# Fitting a minibinder to a cysteine hydrolase

A protein surface that mixes aromatic rings with acidic loops poses an awkward chemical problem. A binder has to cover the greasy parts without stranding charges away from water, and it has to do so against loops of irregular shape. That was the problem at this site on a cysteine hydrolase from Natrarchaeobius.

The target sequence, possibly one domain of the full protein: MIADPALVLIDVQAQFCDPDHGYVPETEAGTIEERIESANELLERYRETGRRPIFVRVVHDDRATSPVWSDKYGDGPLPCAPGSDGAAFDSALDVREDDVVVTKHRYDAFYGTDLEVYLSSNDVSRLLVGGIATDVCVESTVRSAYDRDYRITVLSDCTASADPIAHERSLERIDAKFGSVADSNEISLEER

The starting minibinder, 63 residues long: MSAEDYQELLDRIKRESGLSTERAEGVLGVMIYLFGHALDDLEIAERHIARFVEEHRRREARR

This is the structural model for those sequences.
Amino acid sequence: MIADPALVLIDVQAQFCDPDHGYVPETEAGTIEERIESANELLERYRETGRRPIFVRVVHDDRATSPVWSDKYGDGPLPCAPGSDGAAFDSALDVREDDVVVTKHRYDAFYGTDLEVYLSSNDVSRLLVGGIATDVCVESTVRSAYDRDYRITVLSDCTASADPIAHERSLERIDAKFGSVADSNEISLEER
Amino acid sequence: MSAEDYQELLDRIKRESGLSTERAEGVLGVMIYLFGHALDDLEIAERHIARFVEEHRRREARR
Repeated sequence: MIADPALVLIDVQAQFCDPDHGYVPETEAGTIEERIESANELLERYRETGRRPIFVRVVHDDRATSPVWSDKYGDGPLPCAPGSDGAAFDSALDVREDDVVVTKHRYDAFYGTDLEVYLSSNDVSRLLVGGIATDVCVESTVRSAYDRDYRITVLSDCTASADPIAHERSLERIDAKFGSVADSNEISLEER
Repeated sequence: MSAEDYQELLDRIKRESGLSTERAEGVLGVMIYLFGHALDDLEIAERHIARFVEEHRRREARR
């Protein structure tokens, strides 16, 4: 079930992870494959506690297209189109049929989604957050969660960015102002 | 970005990486998603493309 702390993995989708669809460059801390492996190890431990993880995905469909985002792409296609192979969760990510899925249309996983309803309905006050990109969707979501009074830990070995400087700067900012940063093997999953 | 700038960056990625149009569009789409208006500066955009091409060549060499 959804329970405290909730595990939230953001946008681990083929568009960002699979060089056949798109690409997030490797960071100094490891490859995208190693980040997914770390996430899968945490997912196994998390599920052993009887809790269900939340997977967030971004989808850019014509009913929810941002005019501000469209301006960025000129005449080019938006990433993660509905039903596209790129919008699918990465095939290496351990997503199960009964897991919770939240679809978003902006960077922030709370904006215009059921995420807050799911968390508040299950008395969640603490979040374990990973995903892509550290300095974009992850940071935007963390800032939003902070203003909603969640206590946030970003899992440094379960997040990635295309810009290693931005990645490190984002983690520093999060750790200083919005929550804490920890390696997934350093956290406790106990809840009383 | 303008359609002209988009096409120029796309052509650069295809030429330097050898990727198909569809795959190069995916790469450029992720760059726009992550870097946004910074890519309006062509010198910055070219730097990100060069970094991608270098990393892409390393991945191909590991196969």

All structures and binding effects here were computed rather than measured, and they may be mistaken.

The binder had three helices. The second lay across the site and placed Y33 in a largely aromatic pocket, while the third ran past target Y23 and E26. In each round, a script applied a few mutations to the best design so far, called the parent.

## The aromatic pocket and the central helix

Round 1 combined E25D, Y33L and R51Q. In the parent, binder E25 rested against target P77, and binder R51 hydrogen-bonded to the backbone of target A162. Y33 sat among target F16, W69, P79, Y107 and C137, with backbone hydrogen bonds to Y73 and Y107. Predicted affinity was lower, so the parent stayed. The variant had no reliable bound structure to inspect. Leucine may have filled the pocket less well than a broad, flat ring, although the other mutations could also have been responsible.

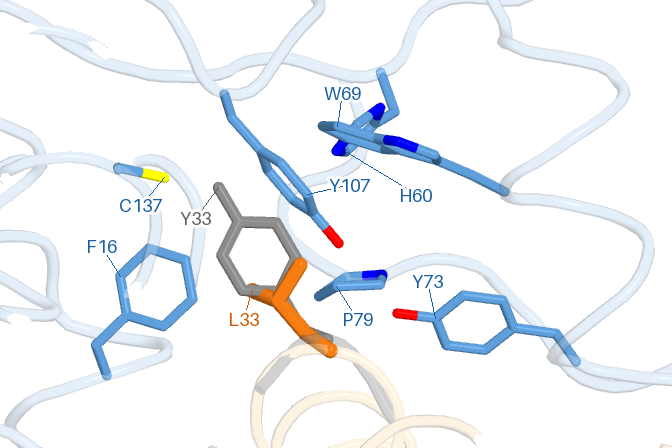
Y33L is shown among target residues including F16, W69 and Y107, with the old side chain in gray, the new one in orange and the target's residues in blue. Here and below, any dashes link polar atoms that lie close in one sampled model; some don't hold up in repeat predictions, and the text doesn't count them.

Round 2 made M1D and G29V. The backbone of binder M1 paired with that of target D71, K72 and G74, while G29, in helix 2, made a backbone hydrogen bond to target Y73. The pair was predicted to weaken binding greatly and was dropped. How this variant would sit on the target was uncertain. Branched valine could have crowded the place where the helix approached the target, and aspartate may have been unwelcome near target D71.

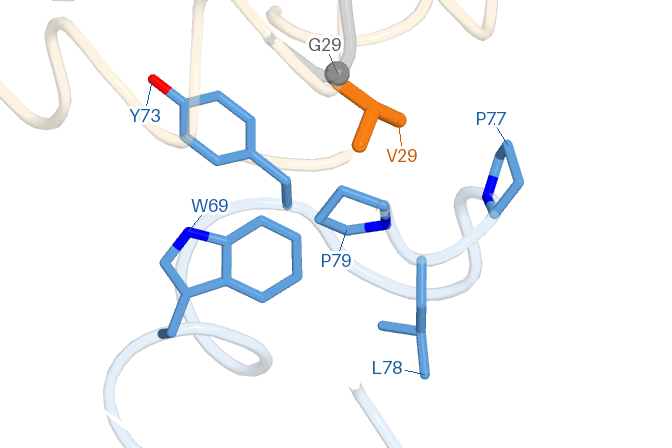
G29V is shown with target W69, Y73, P77, L78 and P79.

Round 3 tried G26N, F35G and L39M. In helix 2, G26 only grazed target Q15, H21 and G22, and F35 leaned on target A162. Binder loop residue L39 had no lasting contact. Predicted affinity was essentially unchanged, and the parent was retained. N26 lay against target Q15, made a backbone hydrogen bond to it and also bonded to the backbone of target H21. Neither G35 nor M39 engaged the target, and binder R51 lost its bond to A162. The gains and losses may have cancelled.

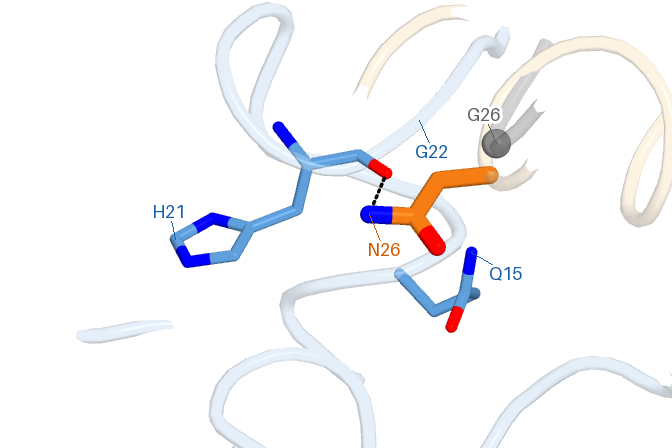
G26N is shown beside target Q15, H21 and G22.

Round 4 paired G26Q with R51L, replacing the same lightly touching glycine and the helix 3 arginine that bonded to target A162. These mutations were predicted to weaken binding and were not kept. No dependable placement of the binder emerged. A leucine side chain cannot donate a hydrogen bond, which offered one explanation, but glutamine might also have been too long for position 26.

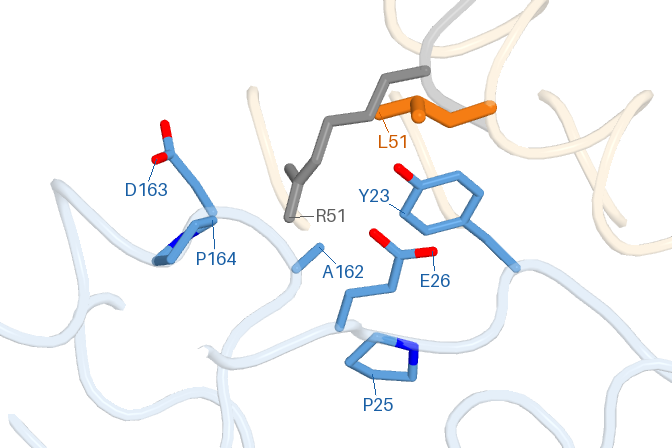
R51L is shown with target residues including Y23, E26 and A162.

## The charged rim

Round 5 introduced H37D and E55Q. H37, in the loop after helix 2, brushed target K72. E55, in helix 3, lay against target E26, which put like charges close together. Predicted affinity was higher, and this design became the parent. D37 formed a salt bridge with K72, Q55 lightly touched target Y23, V24 and E26, and binder Y6 gained contact with target Y73. Adding an attraction and removing a repulsion both made electrostatic sense, though their shares could not be separated.

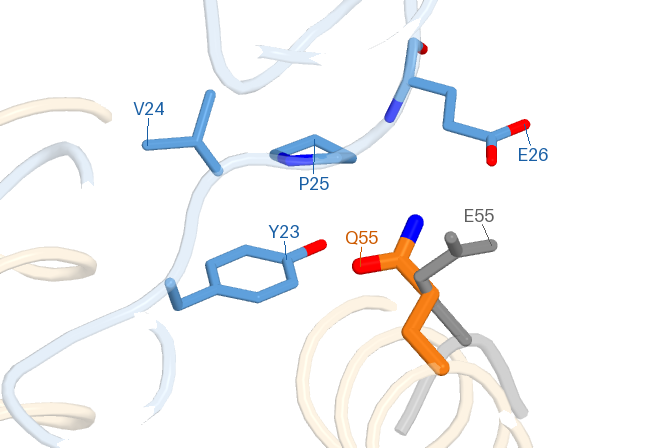
E55Q is shown next to target Y23, V24, P25 and E26.

Round 6 brought together A3L, Y33L and R63I. A3, in helix 1, touched target D75, Y33 occupied the pocket, and the binder's terminal R63 formed a salt bridge with target D20. Predicted affinity fell sharply, leaving the parent in place. L33 still reached target F16 and Y107 but no longer W69, P79 or C137, suggesting an underfilled pocket. L3 made only glancing contact, and I63 made none that lasted. Binder R23 and D37 also lost their salt bridges, while R58 gained one with target E26, so the pocket was probably only part of the story.

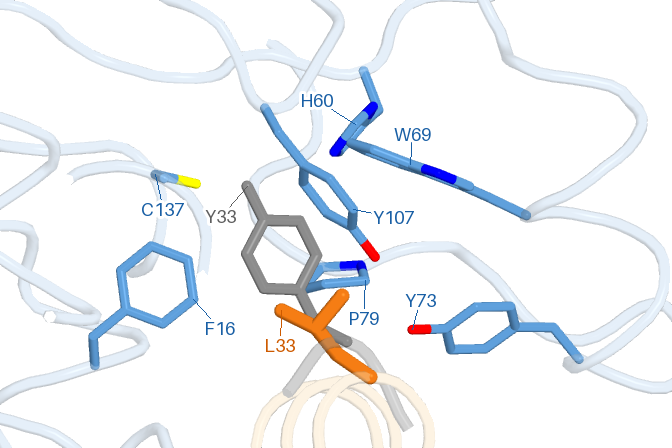
Y33L is shown with target residues including F16, W69, P79, Y107 and C137.

Round 7 tested R23K, G26E and F52E. Binder R23, in helix 2, held target D20 through a salt bridge and a hydrogen bond to its backbone. G26 skimmed target Q15, H21 and G22, and F52, in helix 3, rested on target Y23. Binding was predicted to be much weaker, and the set was discarded. The complex could not be modelled with confidence. Plausibly, the added glutamates were repelled by the acidic stretch around target D20, and an aromatic contact was sacrificed as well.

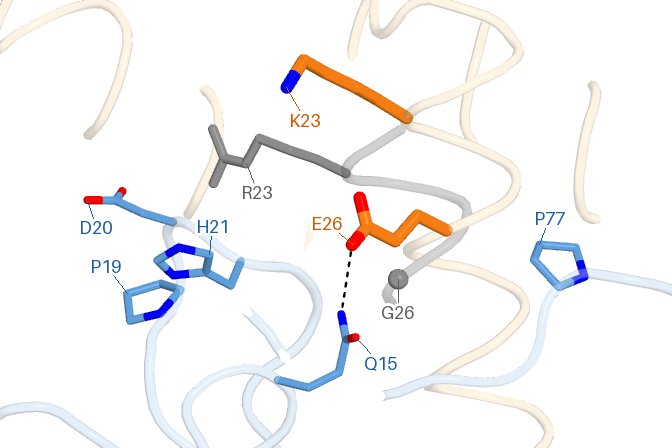
G26E and R23K are shown with target Q15, P19, D20, H21 and P77.

## The pocket and its flanking loops

Round 8 made G29A, Y33F and R59Y. Binder G29 had its backbone bond to target Y73, Y33 sat in the pocket, and R59, in helix 3, touched target P19. Together they were predicted to strengthen binding, and all three were carried forward. A29 kept the bond and added contact with target P79. F33 preserved the tyrosine's contacts and also reached target V58, while Y59 lay against target P19 and D20 and hydrogen-bonded to the latter. The pocket apparently did not need the hydroxyl, and alanine's methyl may have filled a small gap, but no single mutation could be credited.

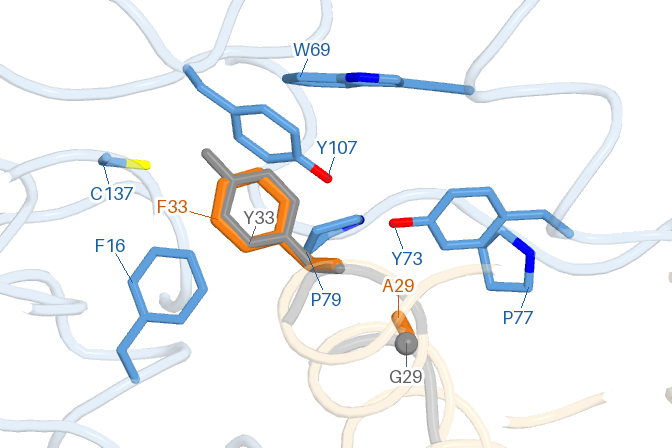
Y33F and G29A are shown with target residues including F16, W69, Y73, P79 and Y107.

Round 9 combined M31Q with D37E. M31, in helix 2, lay against target Y23, and binder D37 paired with target K72. Predicted affinity was far lower, so neither was adopted. E37 kept the salt bridge, but Q31 left Y23 and only grazed target G22. Binder M1 lost its backbone bonds to target D71 and G74, and binder Y6 left target G76. Swapping a greasy contact for a polar amide, or lengthening the acidic side chain, may have shifted the whole binder.

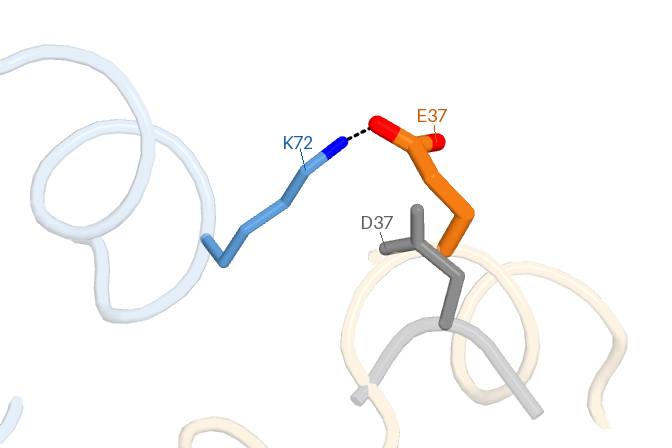
D37E is shown with target K72.

Round 10 tried L19V and G26N. L19, in the loop before helix 2, had no persistent target contact, and G26 still skimmed target Q15, H21 and G22. Predicted affinity rose, making this the new parent. V19 stayed out of contact, while N26 made a backbone hydrogen bond to Q15. Binder L34 settled against target Y23 and P25, and binder H48 bonded to Y23, although A29 lost its bond to target Y73 and F35 left Y23. Asparagine may have offered a benefit that its companions masked in round 3, but an indirect effect of V19 remained possible.

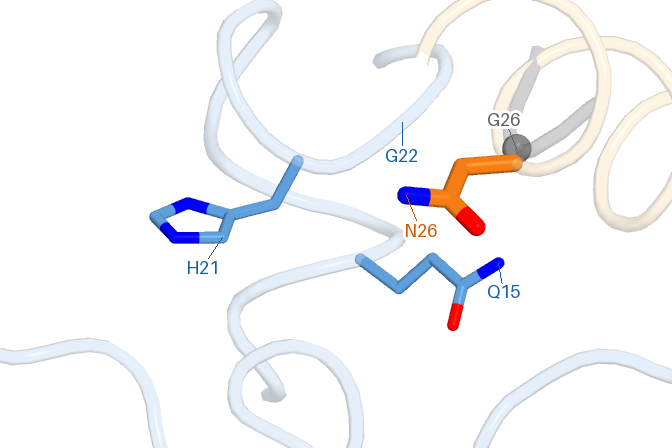
G26N is shown with target Q15, H21 and G22.

Round 11 introduced A29M and R58K. Binder A29 touched target P79, and R58, in helix 3, formed a salt bridge with target E26. The mutations were predicted to weaken binding substantially and were left behind. M29 spread across target P77, L78 and P79, but K58 held no stable contact. The bond from binder N26 to target Q15 and the salt bridge from binder R23 to target D20 also disappeared. Bulk at position 29 may have wedged the helix away, which would fit the earlier valine result too.

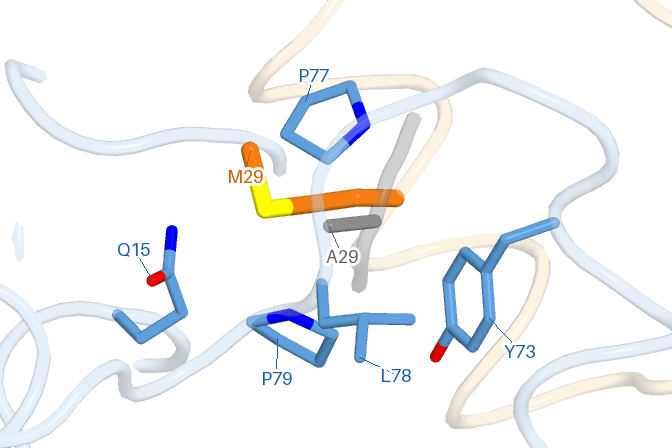
A29M is shown with target Q15, Y73, P77, L78 and P79.

## The surface around target Y23

Round 12 paired V27W with R62Y. V27, in helix 2, sat against target G22, and R62, in helix 3, formed a salt bridge with target E33. Predicted affinity dropped steeply, and the parent stood. W27 still touched only G22, Y62 had no lasting partner, and binder V30, M31 and L34 all lost contact with target Y23. The large indole may have propped the helix off that ring, compounding the loss of the salt bridge.

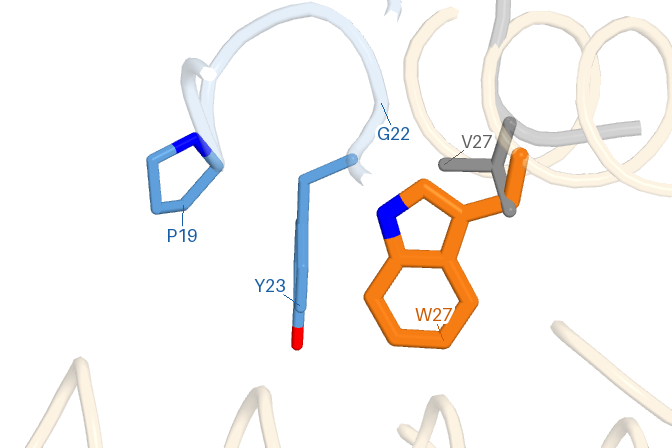
V27W is shown near target P19, G22 and Y23.

Round 13 made R23S, R51P and Y59F. Binder R23 bonded to the backbone of target P19 and paired with D20. Binder R51 lay on target Y23 and bonded to the backbones of E26 and A162, while binder Y59 touched target P19 and hydrogen-bonded to E33. Much weaker binding was predicted, and the variant was set aside. None of the new residues maintained a target contact. Each mutation removed side-chain hydrogen bonds, and proline probably disturbed helix 3 as well.

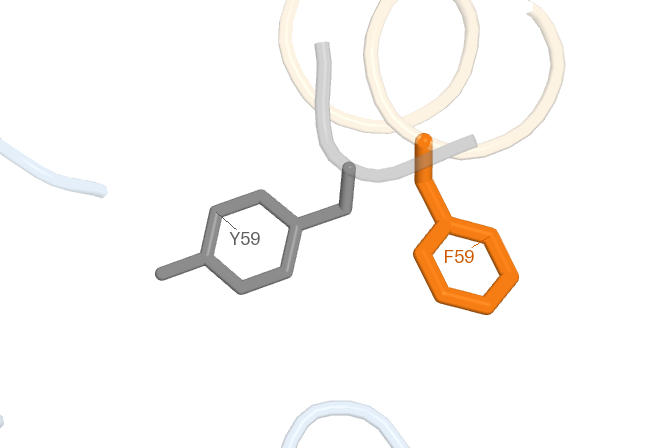
Y59F is shown with the old binder laid onto the new pose and no target residue close enough to draw.

Round 14 tested L34Y, D37S and E60Y. L34, in helix 2, covered target Y23 and P25, binder D37 paired with target K72, and E60, in helix 3, sat near the like-charged target D20. Predicted affinity was far below the parent's, so nothing was kept. Y34 left Y23, reached target I132, A133 and A162, and bonded to the backbone of target F16. Y60 hydrogen-bonded to D20. However, S37 lost the salt bridge, and binder F33 lost its contact with target V58 and its bond to Y107. The new contacts seemingly could not repay those losses.

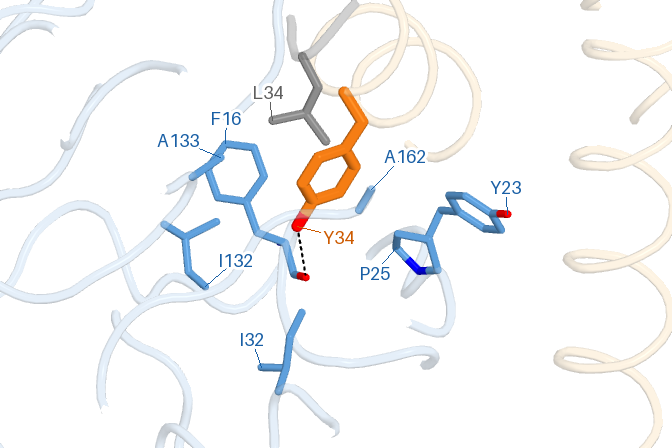
L34Y is shown with target residues including F16, Y23, P25, I132 and A162.

Round 15 combined Y6L and M31K. Y6, in helix 1, rested on target G76, and binder M31 on target Y23. The pair was predicted to weaken binding severely and was rejected. With no trustworthy bound structure, contacts could not explain the result. As in round 9, a polar replacement for M31 may have suited the aromatic surface poorly, though losing the Y6 ring could also have mattered.

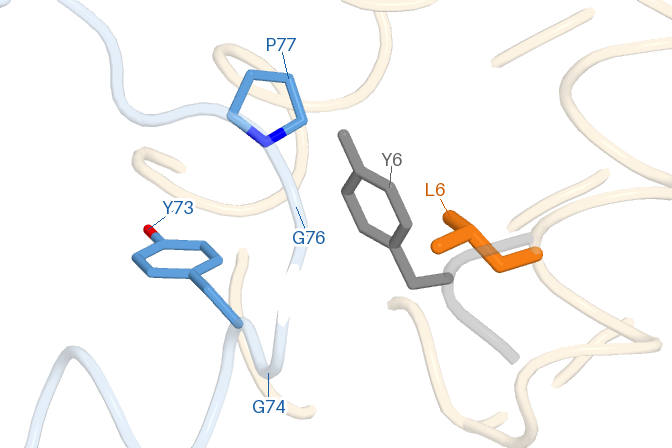
Y6L is shown with target Y73, G74, G76 and P77.

## What this target wants

The best design overall came from round 10 and carried L19V, G26N, G29A, Y33F, H37D, E55Q and R59Y. Its predicted affinity was far higher than that of the starting design, and its interface was modelled with confidence.

Its sequence: MSAEDYQELLDRIKRESGVSTERAENVLAVMIFLFGDALDDLEIAERHIARFVEQHRRYEARR

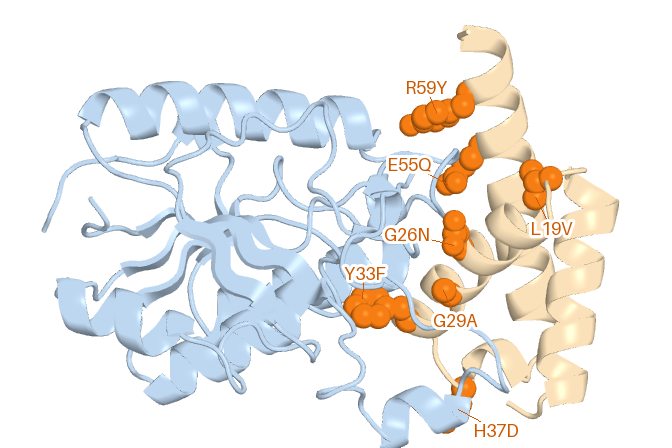
The whole final complex is shown with the target in pale blue, the binder in pale orange and the side chains that differ from the start as orange spheres.

No mutation was tested alone, so the preferences at individual positions are inferences. At the center, the predictions favored an aromatic ring at binder position 33, with phenylalanine fitting among target F16, V58, W69, P79, Y107 and C137. Along the same helix, they favored asparagine at 26, compact residues such as valine at 27 and alanine at 29, and a nonpolar face of V30, M31 and L34 against target Y23. Binder H48, R51 and F52 met that ring from helix 3, with R51 also bonding to the target backbone.

At the rim, the predictions favored complementary charge: aspartate at 37 for target K72, neutral glutamine at 55 near target E26, and arginines at 23, 58, 62 and 63 facing target D20, E26 and E33. Tyrosine at 59 supplied both packing and a hydrogen bond, while binder M1 and Y6 held the target stretch from D71 to G76.

The predictions disfavored designs with leucine in the pocket, larger side chains at 27, 29 or 34, polar residues at 31, added acids at 26 and 52, or a replacement for R51. They favored added contacts only where helix 2 kept its hold on the pocket and the rim kept its salt bridges.